# Shaping a minibinder against YbeY

The target is the endoribonuclease YbeY from Planctomycetota. The site combines a sheet surface, a neighbouring helix and the loops around them.

Target sequence: MVTVSTAQDALRVNRRRLGDLVRFVARCEGAELAAVDLAVVDESAMAELNRRYLGHSGTTDVISFDLSDASQRGIAAQVVVCGDVAARQGPLHGLTPAEELMLYVVHGLLHLMGYDDQSVRGASRMRARQDEILAAFVAKPRTQGGRGAGKAVKKSPASTGKRKGRHADA

Starting binder, 75 residues: DEVEKMVKEIKKALKELQEEVEKGDSEGIEKKIGEIQELIEELKKSGNSEEAKQYLPMFTVRLDVGMIMAAKQNQ

Here is the predicted structure of the unmutated complex.
């Protein structure tokens, strides 16, 4: 259902945690996942994909491909995120490279789930939701504390920086 | 139908390619890439159907991503 792979040296990737993030976003949005593949790539790979499929020069932070079809329920997609961009941009935004990469994943999934960042209001909604989801995910302990029921107590941590969706996502 | 079967076969082969890349099996990777390319070409020959038009760009993307991942694995 969710597959994560990496081919880059810019940051250490926790594949299990990224898979958990994809499923967490789906739960937050009430979306069903059929098959989501997440690839963490380097800058040259992303630039090649960006040129080939979007006709743009240079690299970018995330590309999402909608692979959904009528024969199955739920989202099918390929999400591609750039490790080099996350490593450079995260610290500039007050985030670790891993947190910045997670923002790219959330952003790509929200697009697939119908969010729009073309209008000022849509971009503001999308950014607010991205920050809310990531803050809730990062606040979760990696081992769930003491409840036994699988429920997480979500606090409103103060921690995620916001700069995505205002202008270039590259 | 025939297009639906081709689509399911390509989806399965793409998943298997990713597994071969994770194992680092160069012969398995090359063989699976070749299989997927042939299946995509076969699907292109039926490209006037609505299903084929829907899937061809998506499968091309997934193969390209898989090939990029495979190339990085061999560095």

All structures and outcomes here are computed, with binding judged from a modelled interface rather than measured.

Initially, the binder's third helix makes most contacts, reaching from target Leu67, past Arg52 and Tyr53, to Ala7. Mutations are always in the binder, and each variant is built on and compared with the best design so far.

## Along the third helix

Q: What follows from mutating lysine 11 to asparagine, glutamate 22 to aspartate, valine 61 to arginine and valine 65 to glycine?

A: The variant ranks far worse, with no reliable pose. Binder Lys11 had paired with target Asp69, and the valines had rested against target Leu49, Tyr53, Phe65 and Gln78. Losing a salt bridge and nonpolar packing together may be too much, but no single mutation can be blamed.

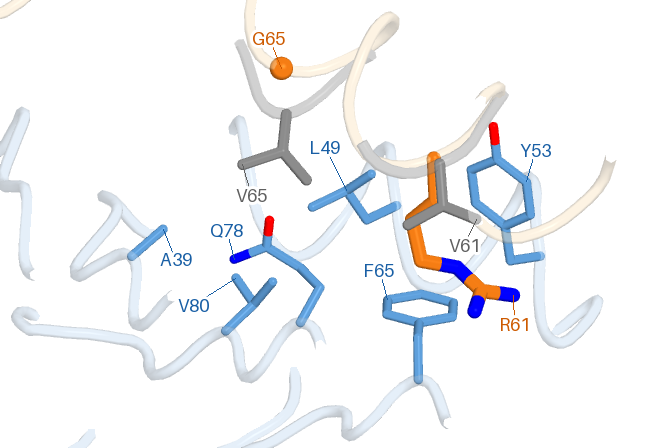
Valine 61 to arginine and valine 65 to glycine, overlaid on the earlier pose near target Leu49, Tyr53 and Phe65, with old side chains gray, new ones orange and target residues blue. Throughout, dashed lines are the polar contacts of just the one model drawn; the text follows the consensus of the predictions, so the two can differ.

Q: How about glutamine 54 to arginine, threonine 60 to serine and methionine 69 to valine?

A: Predicted binding is improved, and all three carry forward. Binder Ser60 and Val61 gain backbone hydrogen bonds with target Tyr53, while Arg54 has no lasting contact. Val69 touches only target Ser5, whereas methionine also reached Thr6, Ala7 and Ala39. A closer seat against Tyr53 may outweigh that loss.

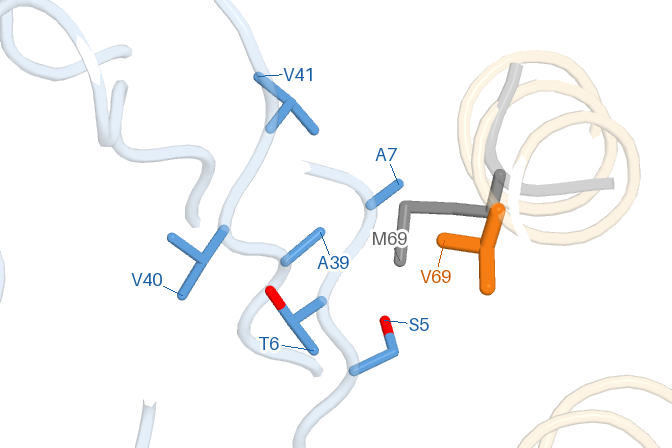
Methionine 69 to valine, beside target Ser5, Thr6, Ala7 and Ala39.

Q: What happens with aspartate 64 to glycine and valine 65 to alanine?

A: This pair ranks far lower, and the model cannot place it confidently. Binder Asp64 had formed a salt bridge with target Arg52 and a hydrogen bond with Tyr53, while Val65 leaned on target Gln78. The smaller residues probably strip away that grip, and glycine may also loosen the helix.

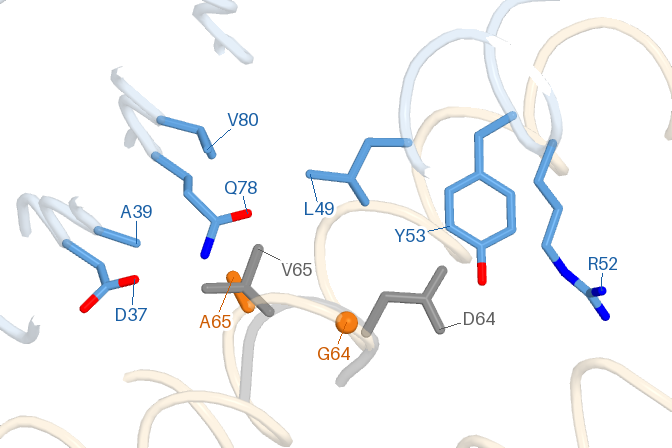
Aspartate 64 to glycine and valine 65 to alanine, near target Arg52, Tyr53 and Gln78.

Q: And proline 57 to leucine, aspartate 64 to arginine and lysine 72 to isoleucine?

A: Predicted binding is greatly reduced, without a dependable pose. Arginine would put a positive charge opposite target Arg52, a plausible cause. However, binder Lys72, which lay against target Ala7, and Pro57, which grazed target Tyr53, change too.

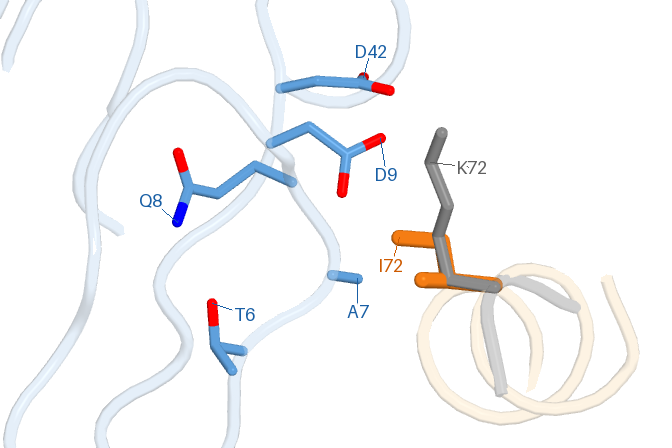
Lysine 72 to isoleucine, overlaid on the earlier pose near target Ala7, Gln8 and Asp9.

## The sheet beside target Leu67

Q: What does arginine 62 to tryptophan do alone?

A: It ranks lower. In this design, binder Arg62 hydrogen-bonds to the backbone of target Ala35 and Ala77. Tryptophan keeps the contact with target Leu67 and lies against Ala35 and Gln78, but loses those bonds. Binder Val69 also leaves target Ser5, suggesting that the ring shifts the helix.

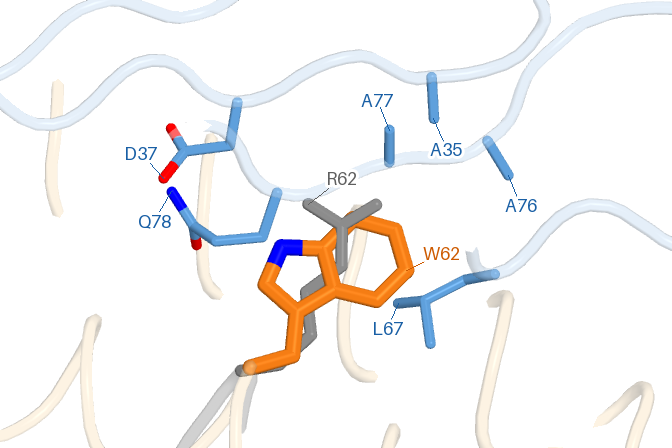
Arginine 62 to tryptophan, among target Ala35, Leu67, Ala77 and Gln78.

Q: What about arginine 62 to histidine?

A: The variant ranks much worse. Histidine touches target Leu67 and hydrogen-bonds to Gln78, but it too loses arginine's backbone bonds. In this setting the exchange appears unfavorable, though the contacts hardly explain so large a drop.

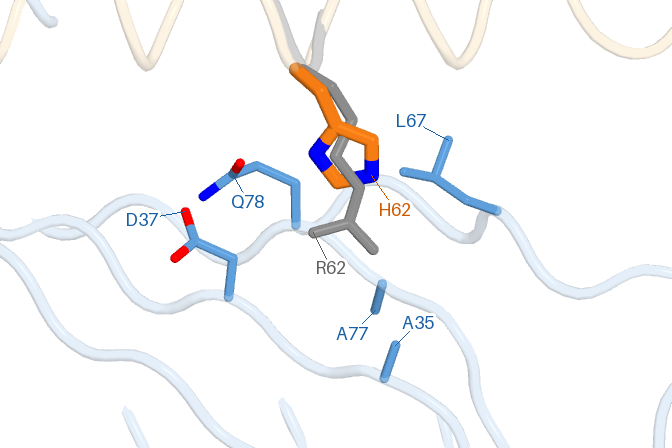
Arginine 62 to histidine, with target Ala35, Leu67, Ala77 and Gln78.

## The two ends of the interface

Q: How does lysine 72 to tyrosine fare?

A: It ranks higher and is kept. Lysine touched only target Ala7. Tyrosine spreads across Ala7, Gln8 and Asp9, hydrogen-bonding to the Gln8 backbone and to Asp9. A broad ring with a polar tip seems well suited to this loop.

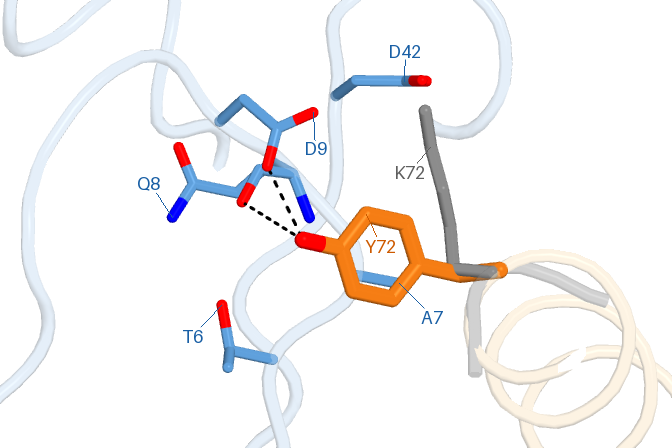
Lysine 72 to tyrosine, at target Ala7, Gln8 and Asp9.

Q: What comes of proline 57 to lysine?

A: Predicted binding is essentially unchanged, so proline stays. Where proline brushed target Tyr53, lysine reaches the backbone of target Asp169. A bond to that probably mobile tail may be worth little, and binder Ser60 loses its packing against target Tyr53.

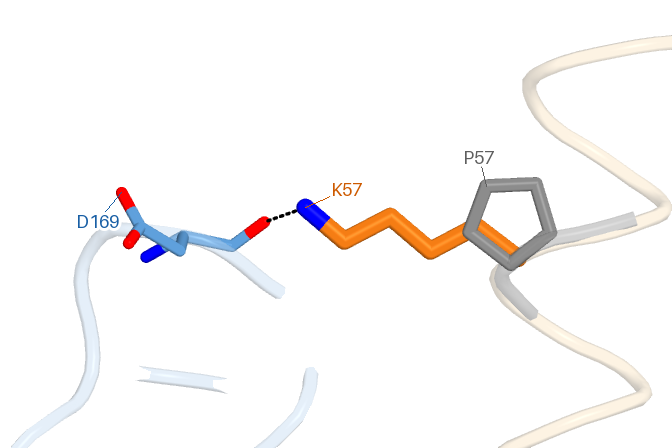
Proline 57 to lysine, with target Asp169.

Q: And valine 69 to aspartate?

A: The ranking falls sharply, and no convincing pose emerges. Binder Val69 had sat against target Ser5. Both methionine and valine are accommodated here, so the likely cost is burying a charge with no opposite charge to meet it.

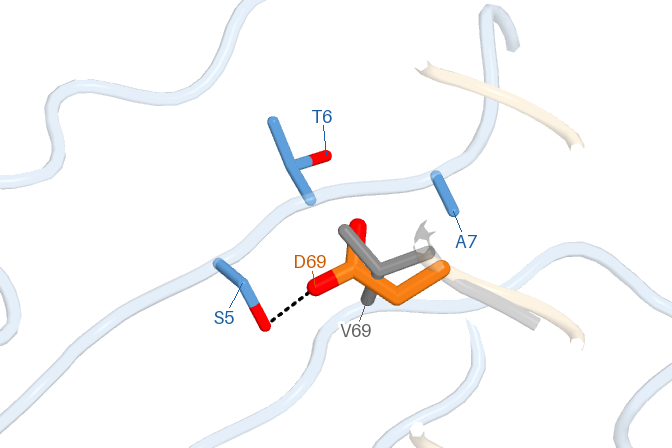
Valine 69 to aspartate, near target Ser5, Thr6 and Ala7.

## Across the binding face

Q: What results from glutamine 18 to asparagine, aspartate 64 to glutamate and tyrosine 72 to glutamate?

A: Together they rank far worse. Binder Glu64 keeps the salt bridge to target Arg52, but loses the Tyr53 hydrogen bond and approaches Glu48. Binder Glu72 gives up tyrosine's loop bonds and nears target Asp42. Both placements suggest repulsion between acids. Meanwhile, binder Asn18 hydrogen-bonds to target Asp37 instead of Thr3.

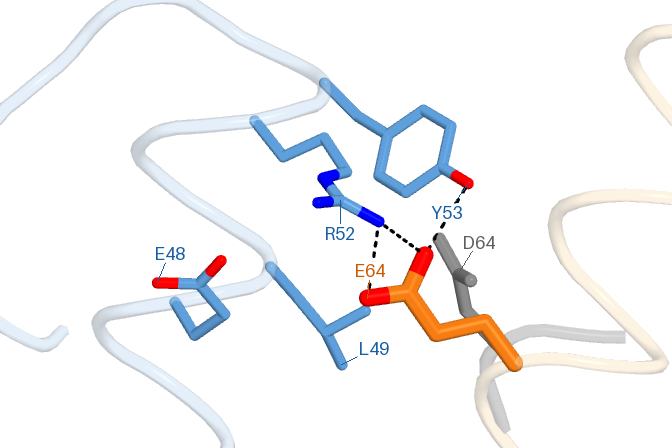
Aspartate 64 to glutamate, among target Glu48, Arg52 and Tyr53.

Q: How do valine 3 to phenylalanine, methionine 58 to alanine, valine 61 to glycine and arginine 62 to histidine fare together?

A: The variant ranks better, and all four are retained. Binder Gly61 sheds valine's packing but keeps its backbone bond to target Tyr53. Binder Arg62 had only been resting on target Leu67 by this stage; histidine adds target Gln78 and Phe65, including a bond to the Phe65 backbone. Binder Ala58 still touches target Leu67, now joined by binder Lys11 and Phe59, while Phe3 stays clear of the target. Smaller neighbours may let histidine settle in, which would explain why it ranked lower alone, but no mutation is isolated here.

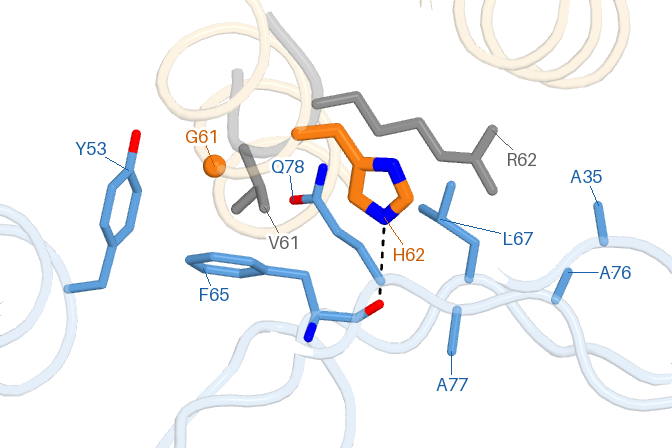
Arginine 62 to histidine and valine 61 to glycine, near target Tyr53, Phe65, Leu67 and Gln78.

Q: What about valine 21 to tyrosine and tyrosine 72 to histidine?

A: Predicted binding is strongly reduced. Binder His72 retains only target Ala7, perhaps being too short to bond with Gln8 and Asp9. Binder Tyr21 finds no stable partner where valine skimmed target Ser5, and binder Glu22 loses target Thr3 and Val4, so either mutation could contribute.

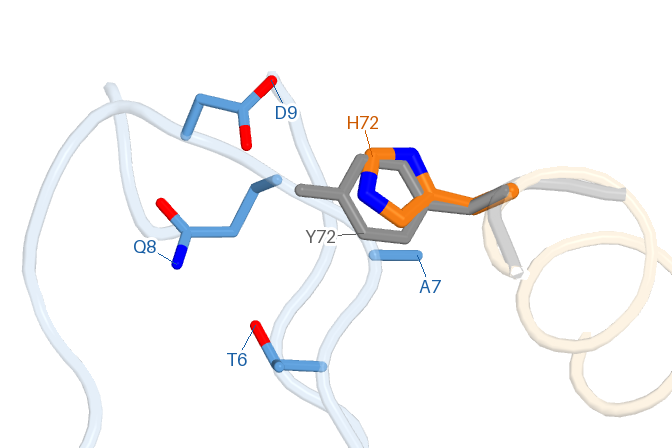
Tyrosine 72 to histidine, beside target Ala7, Gln8 and Asp9.

Q: And proline 57 to alanine with tyrosine 72 to isoleucine?

A: This variant ranks much lower, its placement uncertain. Binder Pro57 had only grazed target Tyr53 and Phe65, so suspicion falls mainly on isoleucine, whose side chain cannot make tyrosine's hydrogen bonds to the target loop.

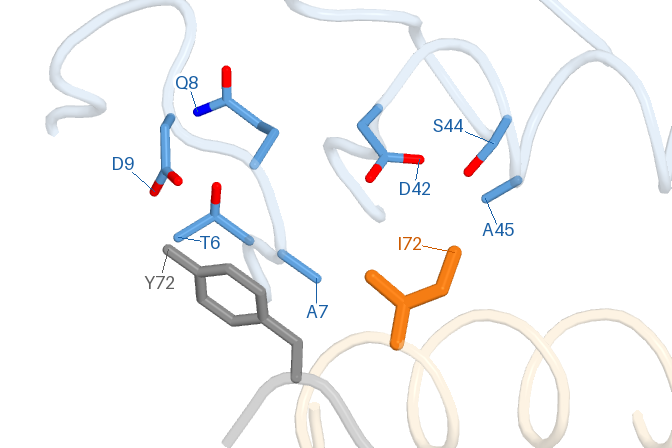
Tyrosine 72 to isoleucine, near target Ala7, Gln8 and Asp9.

Q: What follows from leucine 14 to valine, valine 21 to threonine and phenylalanine 59 to leucine?

A: A far worse ranking results. Binder Leu59 scarcely reaches target Leu67, which phenylalanine had covered. Positions 14 and 21 lose their faint contacts with target Leu67 and Ser5. Although binder Tyr55 and His62 gain contacts, Glu22 loses its hold, suggesting poorer support for the binder's first helix.

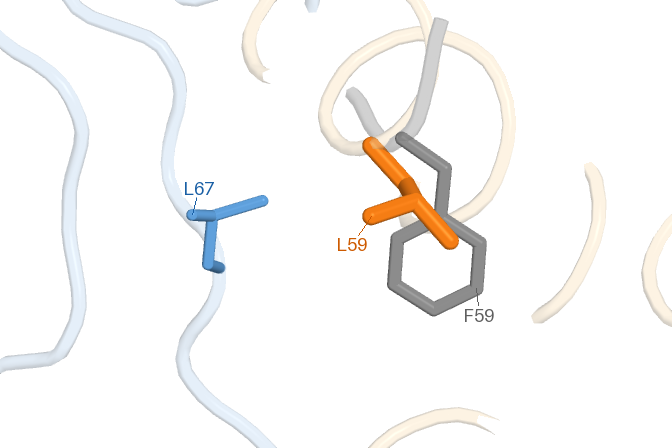
Phenylalanine 59 to leucine, beside target Leu67.

Q: What happens when proline 57 to lysine accompanies glycine 66 to leucine?

A: Predicted binding is improved, and both are kept. Binder Lys57 now lies against target Tyr53 and Ala170 and bonds to the Tyr53 backbone, where proline had only a faint touch. Binder Leu66 just brushes target Asp37, which glycine did not, and binder Arg54 gains a bond to the target Asp66 backbone. Replacing proline and glycine may steady the helix, though lysine alone made no difference in an earlier background.

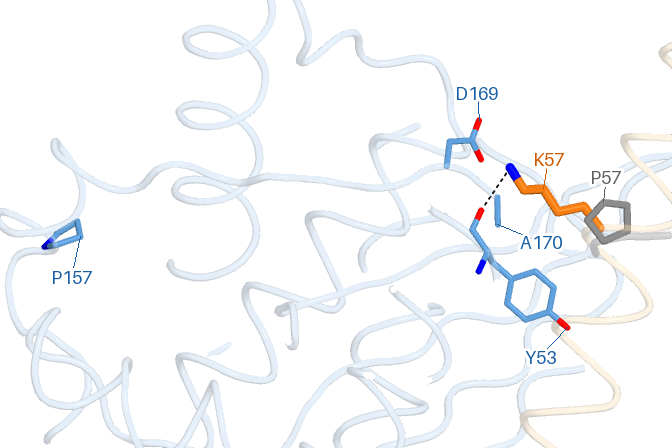
Proline 57 to lysine, with target Tyr53, Asp169 and Ala170.

## The whole interface

This variant is the best overall, ranking far above the start with a confidently predicted interface.

Final sequence: DEFEKMVKEIKKALKELQEEVEKGDSEGIEKKIGEIQELIEELKKSGNSEEAKRYLKAFSGHLDVLMIVAAYQNQ

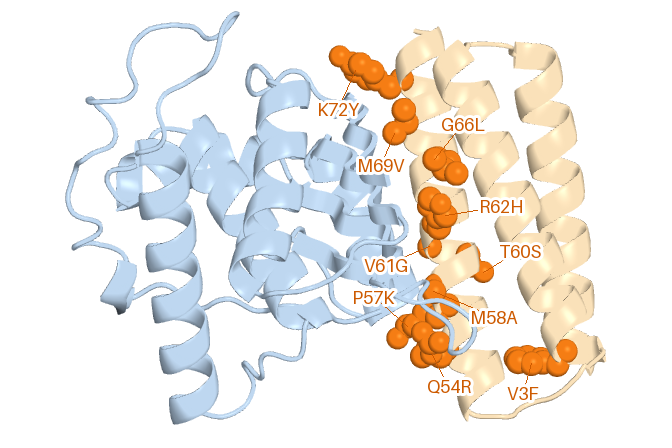
The final complex, with the target pale blue, the binder pale orange and side chains that differ from the start as orange spheres.

The predictions favor tyrosine at binder position 72, covering the target's Ala7 to Asp9 loop, and a small nonpolar residue at 69. They also favor a short acid at 64, facing target Arg52 and Tyr53, although that position never changes alone.

In the best model, binder Val65 and Ile68 supply nonpolar packing against target Leu49, while Phe59 covers target Leu67. Lys57 and the small Ser60 and Gly61 hold target Tyr53, and Lys11 pairs with target Asp69. Histidine at 62 is favored only in the variant that also shrinks 58 and 61.

The predictions argue against aspartate at 69 and tryptophan at 62 and, less directly, against shrinking 59 or 65, replacing Asp64, or giving up Tyr72's ring and hydrogen bonds.